Designing a minibinder against an Arthrobacter globin

The site on this Arthrobacter globin poses a mixed chemical problem. Its helices present aromatic and aliphatic side chains that a binder can cover, while the adjoining loops carry arginines, glutamates and exposed backbone that need polar partners or water. A binder has to fit both at once.

The target sequence is: MDPAGTAADGAEVTTEADYSDTFYGQVGGHETFKKIIHVFYQGIAADPVLRAMYAEEDLGPAEHRMLMFIEQYWGGPRTYLEERGHPRLRMRHVPFAITPEARDRWLAAMRAGLDAVEISPLHEATLWDYLERAAASLVNAPSDPSQTLR

The starting 92-residue minibinder is: NSSSMNLREVVELALFILMMLIASGPVTVEFEGEDEPVNVQNMTDERYVEALQALVEQVAEVYGVEIDEEEYEEYLEEKTERLLDFAEEILQ

Structure prediction before any mutation:
């Protein structure tokens, strides 16, 4: 027969957090993002312009990293946190640029991913607007034309 | 609509973009004073911080957002920590 109390349990951190209050959980969690990202990478693999941007022969590792990133960003599971000091540095403009064509193809692949799942129109609009803003921020002329000609 | 952005949203979007580029793989960036492009998956911590700051400035320029130094530094510190943890995970 079993005593009522247990000696010690808190030895391990539970891995099953409740995500119902996060965007991640509200859109369907892991399975939703997994489908979005999988279809997105199928689109990348099928598009010669996008595919050429990846040196890897197998896109599986890239797909996995993107899935972990996107889940975590929207409130899903995290692996580890570590505090670090860092220097403060300031750089002048660093060109993170893609062509308008690459942006459009990237967004089309992501659109196909979003269309492969069923999430509310509000959640879908939130995701799409964010992705579109991100891609727009990367388009084009990294060297500011208004910068001096020097 | 949500066409206007505040500085917090600019920093968040810049962080999202950089983490997405790191996750996507073989993207290179050019730093002033460097002869060759640098692979975003193989940068020092200092380079990641520099890239995040540059992206914040780029996003702010695109969306017409003024950068308030005090607010920016406070929020940047928080996001830098997250960025460096993410980059370490990717590098293994």

All structures and binding effects described here come from computation rather than experiment. Each candidate adds mutations to the baseline, the best binder so far, and is compared with it. At the start, binder helix 1 lies against the target's helices, helix 2 runs past target Val94 and Phe96, and helix 3 follows the charged stretch from target Arg78 to Arg88.

The first candidate, Leu55Phe/Val62Ile, scores below the baseline. In helix 2, binder Leu55 rests on target Phe96, while Val62 only grazes target Ser137. Both replacements add bulk and may crowd the fit, but the candidate has no reliable pose in which to check this.

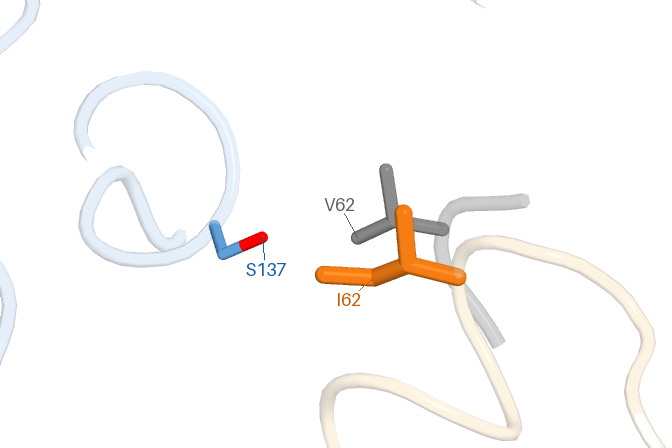
Val62Ile beside target Ser137, with the old side chain in gray, the new one in orange and the target in blue. Dashes in these pictures mark polar contacts in a single prediction; the text goes by what most predictions agree on, which may be fewer bonds.

Glu12Arg/Ile17Leu/Asp85Lys is predicted to bind more weakly. Binder Glu12 hydrogen-bonds to target Tyr73, Ile17 fits against target Ala134 and Leu138, and Asp85 lies by target Leu81 and Glu82. Lysine might seem a better neighbor for that glutamate, but it arrives with another charge reversal and a reshaped hydrophobic side chain. No dependable pose emerges to separate their effects.

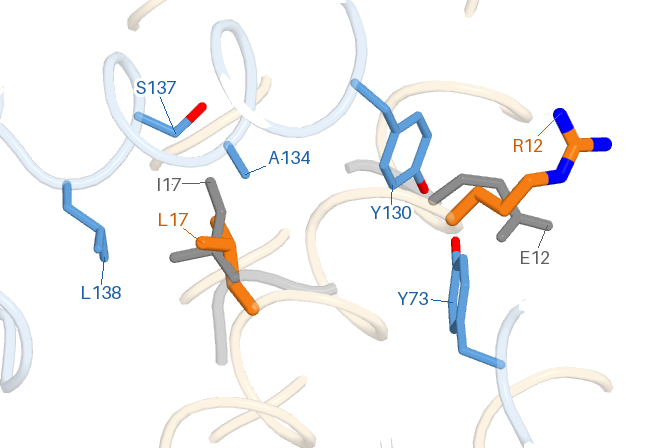
Ile17Leu and Glu12Arg with target Tyr73, Tyr130, Ala134 and Leu138.

Met20Arg/Glu57Asp/Glu69Arg is expected to reduce affinity sharply. Binder Met20, in helix 1, nestles among target Met66, Phe69 and Trp106, whereas binder Glu57 and Glu69 make little or no contact. Forcing a charge into that greasy pocket is the likeliest cause, though the binding mode is unresolved.

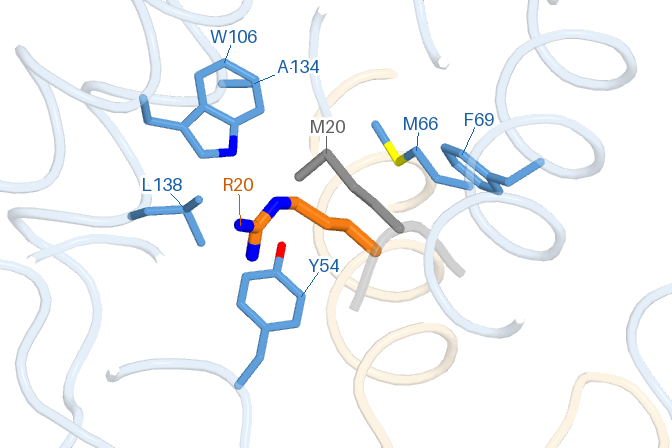
Met20Arg among target Met66, Phe69 and Trp106.

With Glu32Val/Glu77Arg, the result is a predicted loss. Binder Glu32, in a loop, just reaches target Arg92, and Glu77 in helix 3 leans on target His86. Removing acids near an arginine-rich loop could be unfavorable, but the model cannot place this candidate with confidence.

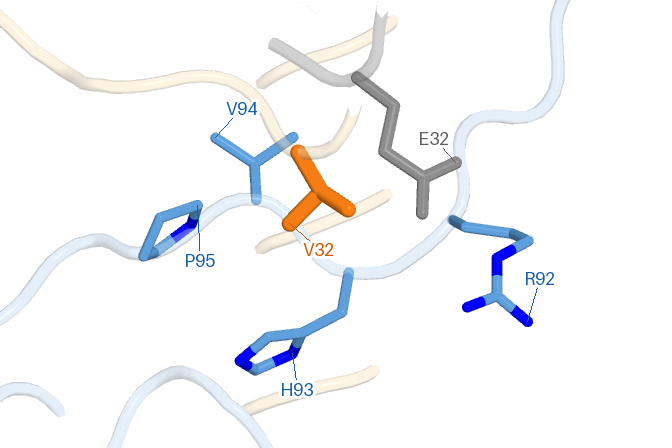
Glu32Val, laid onto the earlier design's pose, near target Arg92, His93 and Val94.

Glu30Lys/Asp85Glu scores far above the baseline and replaces it. Binder Asp85 sat uncomfortably close to the like charge of target Glu82; the longer glutamate escapes that pairing and keeps its contact with target Leu81. Lys30 only brushes the target, but nearby binder Glu32 now forms hydrogen bonds with the backbone of target His93, while binder Ala51 leaves target Phe96. Less repulsion and a better-seated loop may both contribute.

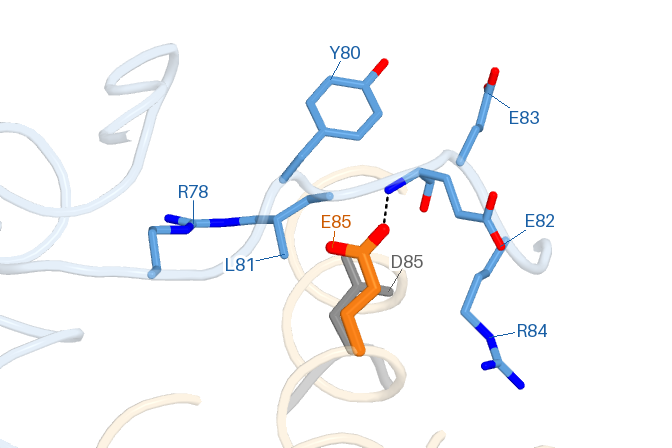
Asp85Glu with target Arg78, Leu81, Glu82 and Arg84.

Phe16Leu/Glu50Ile brings a large predicted loss and no trustworthy pose. From helix 1, the ring of binder Phe16 spans target Phe69, Ile70, Tyr73, Tyr130, Leu131 and Ala134, while binder Glu50 hardly reaches target Leu89. Leucine is smaller and not flat, so it probably underfills this aromatic pocket.

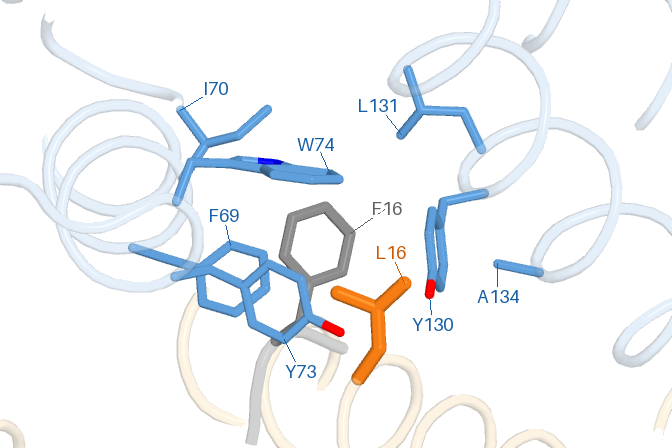
Phe16Leu among target Phe69, Ile70, Tyr73, Tyr130 and Leu131.

Glu77Asp/Leu84Phe is predicted to bind much more weakly. In helix 3, binder position 77 trades a light touch on target His86 for an unfavorable approach to target Glu83, while Phe84 lies on target Arg84 as leucine did. The pose shifts, and the binder loop loses its hold on target His93 and Val94. Repulsion or added bulk could be responsible.

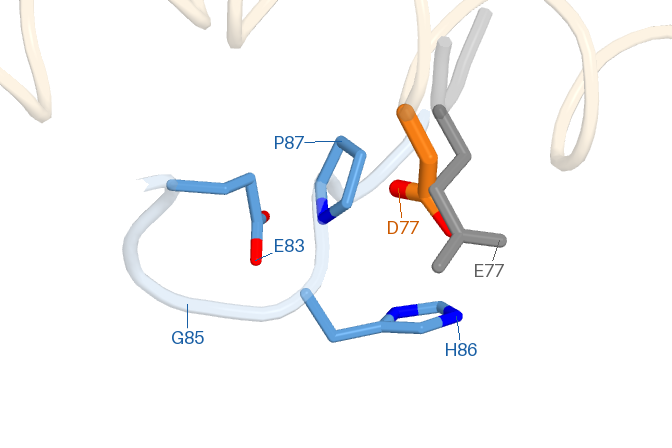
Glu77Asp near target Glu83 and His86.

Gln58Arg/Leu84Phe/Glu89Gln also scores far below the baseline. Binder Gln58, in helix 2, hydrogen-bonds to the backbone of target Phe96 and Ser137; arginine reaches instead to target Val139 and Asn140. Binder Phe84 finds no steady partner, and Gln89 exchanges a hydrogen bond to target Thr79 for contact with target Leu81. The binder moves, again giving up target His93 and Val94.

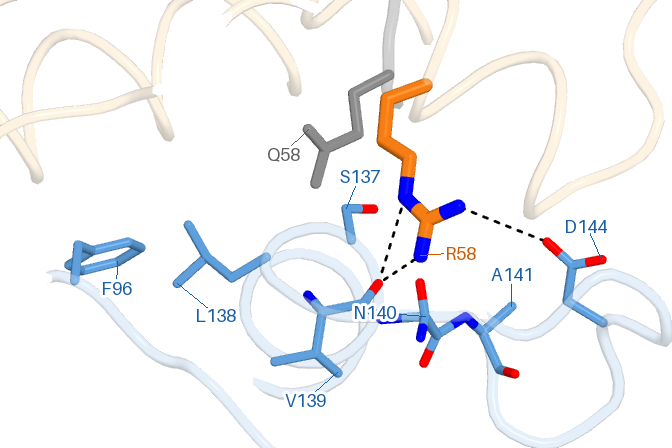
Gln58Arg with target Phe96, Ser137, Val139 and Asn140.

Thr28Val/Gln58Arg is expected to reduce affinity greatly. Binder Arg58 bonds to the backbone of target Ser137 and Val139 but misses target Phe96. In the altered pose, Val28 in the binder loop meets target His93, and binder Glu32 loses its hydrogen bonds there. Both Arg58 candidates suggest that glutamine has the better reach for bridging this part of the target.

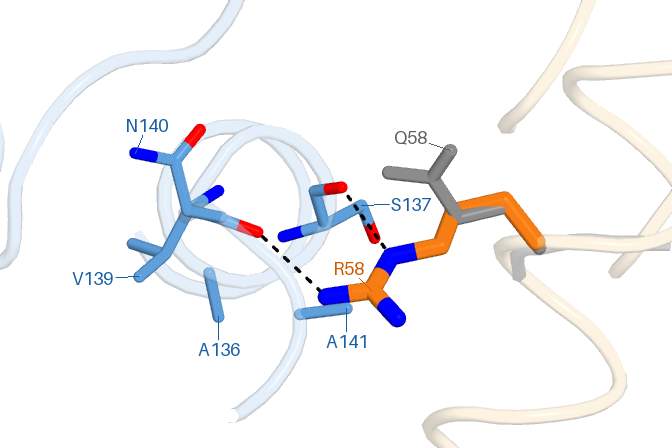
Gln58Arg near target Ser137, Val139 and Asn140, with the old binder laid onto the new pose.

For Leu18His/Glu46Met/Leu55Val, the predicted loss is large and the pose is uncertain. Of these binder residues, only Leu55 has a steady partner, target Phe96. With phenylalanine and valine each appearing in a weaker candidate, leucine may be the size that fits. A polar histidine in helix 1 could also disturb the binder's own packing.

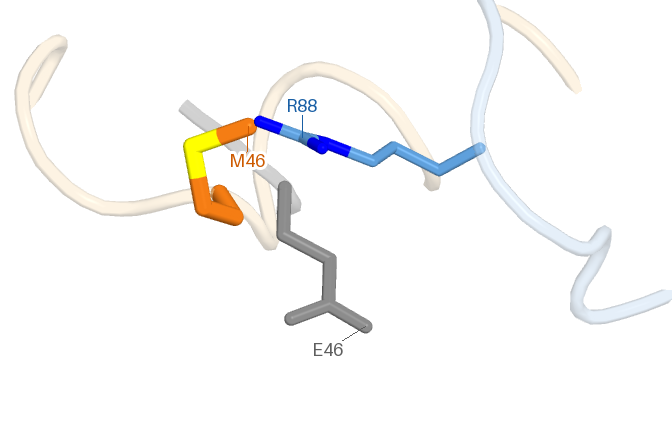
Glu46Met, laid onto the earlier design's pose, near target Arg88.

Pro26Ala/Thr80Leu/Glu89Gln is expected to enhance affinity and becomes the baseline. In the binder loop, position 26 moves from target Glu56 to target Met53 and Tyr54, better company for a nonpolar residue. In helix 3, Leu80 reaches target His86, where threonine had no steady contact. Gln89 gives up the hydrogen bond to target Thr79 for one to target Gln72 and touches target Met68. Binder Ala51 also regains target Phe96. Gln89 appeared in an earlier loss, so the credit belongs to the combination.

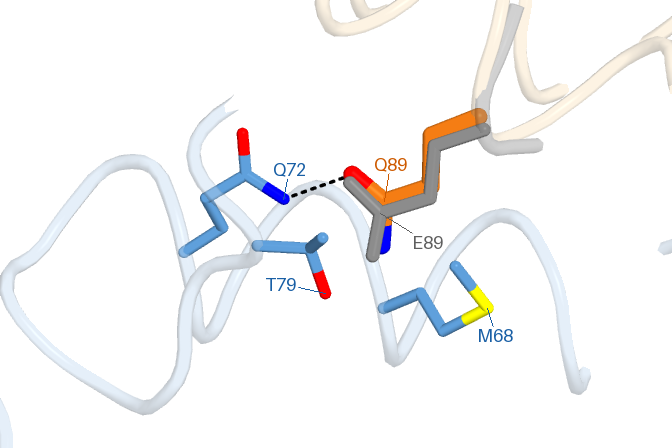
Glu89Gln with target Met68, Gln72 and Thr79.

Ala23Ile/Glu57Ile scores well below the baseline, with no credible pose. Binder Ala23 in helix 1 sits against target Arg65, Met66 and Phe69, with a backbone hydrogen bond to the arginine. A branched side chain probably cannot fit so close a space. Binder Glu57 rests on target Met91, and its replacement may matter too.

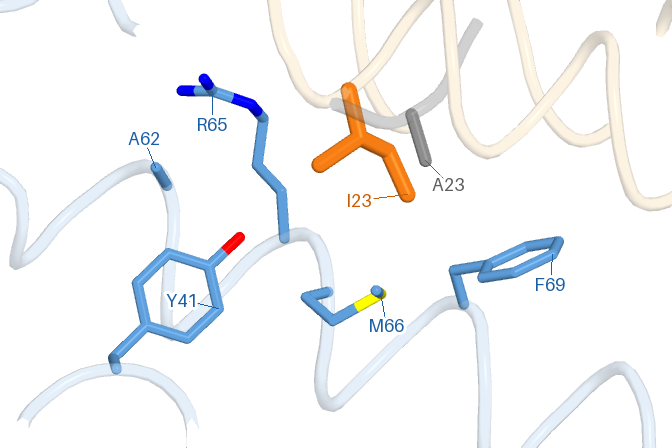
Ala23Ile against target Arg65, Met66 and Phe69.

Ser24Asp/Lys79Ala scores about level with the baseline and is not kept. In helix 1, Asp24 retains serine's backbone bond to target Arg65 and adds hydrogen bonds to target Tyr41 and Tyr54, whose hydroxyls suit a carboxylate. Binder position 79 stays clear of the target. Contacts with target Tyr73, Tyr80 and Met68 are lost elsewhere, perhaps offsetting the new bonds.

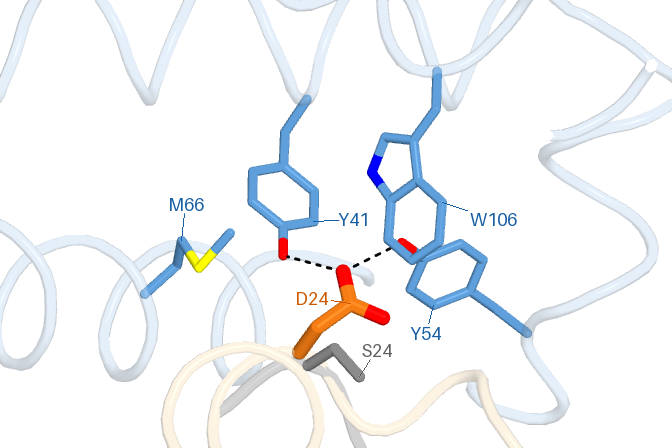
Ser24Asp with target Tyr41 and Tyr54.

Phe16Leu/Leu76Met is predicted to bind far more weakly. Binder Leu16 still touches target Phe69, Tyr73 and Tyr130 but no longer reaches Ile70, Leu131 or Ala134, and a salt bridge from binder Glu85 to target Arg78 disappears. Binder position 76 has no steady contact before or after. This strengthens the inference that the pocket needs the full ring.

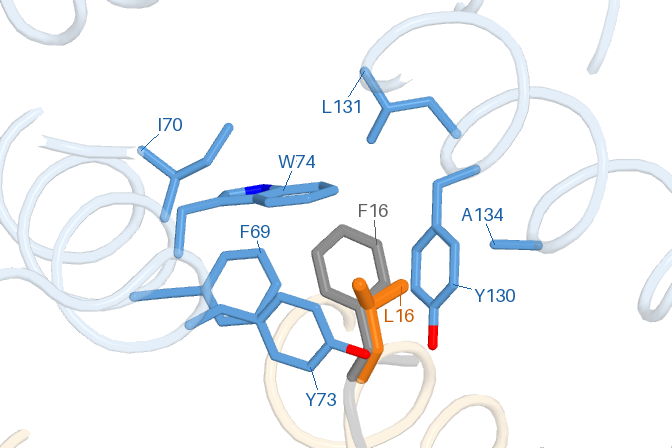
Phe16Leu with target Phe69, Ile70, Tyr73, Tyr130, Leu131 and Ala134.

Tyr72Asn/Phe86Ile gives a large predicted loss. In helix 3, binder Phe86 lies against target Phe69, whereas isoleucine touches target Gln72 instead; binder Ala23 loses Phe69 as well. Weaker aromatic packing is a plausible cause. Binder position 72 has no steady target contact either way, though its tyrosine might support the fold.

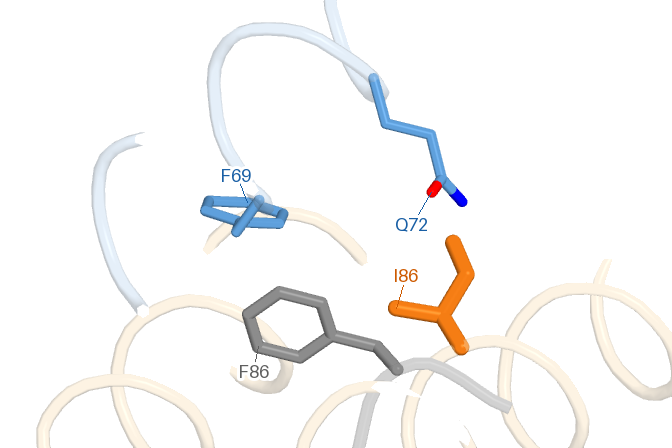
Phe86Ile beside target Phe69 and Gln72.

Phe31Thr/Glu73Tyr/Glu81Asp is expected to reduce affinity. Phe31 in the binder loop covers target Val94, while threonine only skims target His86 in a displaced pose. Binder Tyr73 finds no partner, and Asp81 withdraws from the like charge of target Glu83. That relief seems outweighed: binder Val29 and Ala54 also leave target Val94, and binder Asp45 loses its salt bridge to target Arg84.

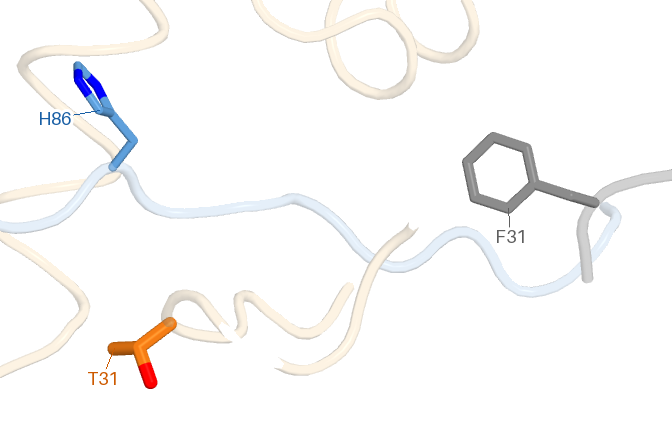
Phe31Thr near target His86, with the old binder laid onto the new pose.

Ser24Asp/Glu57Arg is predicted to bind more tightly and becomes the baseline. Binder Asp24 again hydrogen-bonds to target Tyr41 and Tyr54, and Arg57 in helix 2 rests on target Met91 just as glutamate did. Binder Phe86 adds contact with target Gln72, while Gln89 leaves target Met68. Since Asp24 brought no net gain alongside Ala79, its partner mutation seems to matter, but the contacts do not show why.

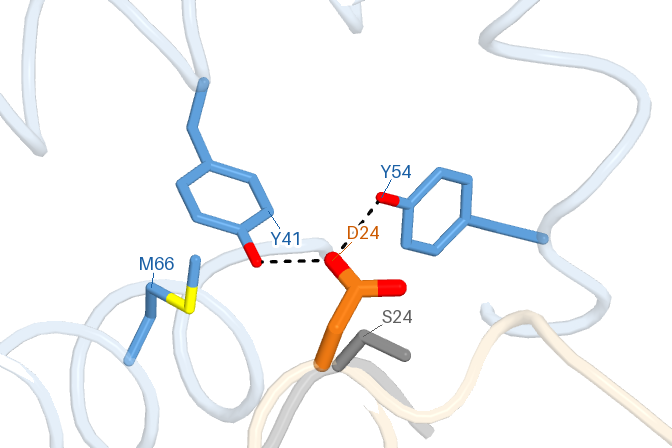
Ser24Asp beside target Tyr41, Tyr54 and Met66.

Glu32Trp/Gln58Tyr scores far below the baseline. Binder Glu32 was bonded to the backbone of target His93, and Gln58 to that of target Phe96 and Ser137. The aromatic replacements lose these bonds and, as the binder shifts, land on target Pro145 and Thr148 respectively. Bulky rings appear to be poor substitutes for these polar links.

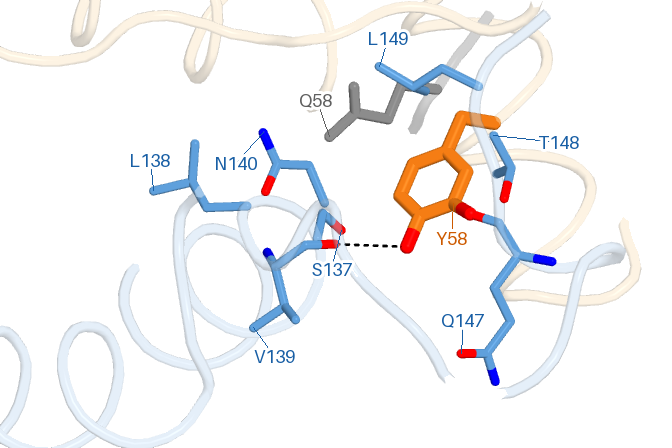
Gln58Tyr with target Ser137, Gln147 and Thr148.

The best design overall carries Ser24Asp/Pro26Ala/Glu30Lys/Glu57Arg/Thr80Leu/Asp85Glu/Glu89Gln. It has a confidently modelled interface and is predicted to bind far more tightly than the start.

Its sequence is: NSSSMNLREVVELALFILMMLIADGAVTVKFEGEDEPVNVQNMTDERYVEALQALVRQVAEVYGVEIDEEEYEEYLEEKLERLLEFAEQILQ

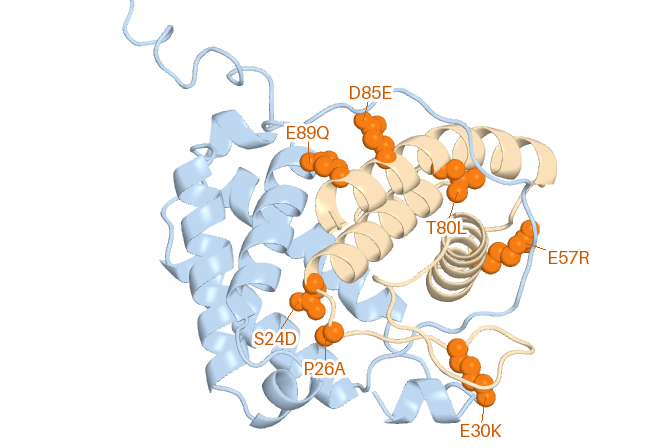
The whole final complex, with the target pale blue, the binder pale orange and the side chains that differ from the start as orange spheres.

Because every candidate combines mutations, the lessons for single positions remain inferences. The predictions favor a closely fitted nonpolar face on binder helix 1: an aromatic ring at 16 for the pocket lined by target Phe69, Tyr73 and Tyr130, an uncharged methionine at 20 against target Met66 and Trp106, and a small alanine at 23. Around this core, they favor binder Phe86 on target Phe69, Leu55 on target Phe96 and Phe31 on target Val94.

At the rim, the predictions favor polar side chains of suitable length. Binder Gln58 bridges the backbone of target Phe96 and Ser137, Glu32 holds target His93, and Glu85 pairs with target Arg78 while avoiding target Glu82. Binder Ala26 against target Met53 and Tyr54, Leu80 on target His86, and Asp24 bonded to target Tyr41 and Tyr54 all suit the site, though each helps only as part of a tested combination.

The changes to avoid, by these predictions, are burying a charge at binder position 20, shrinking the rings at 16, 31 or 86, adding bulk at 23, 58 or 84, and anything that pulls the binder loop away from target His93 and Val94.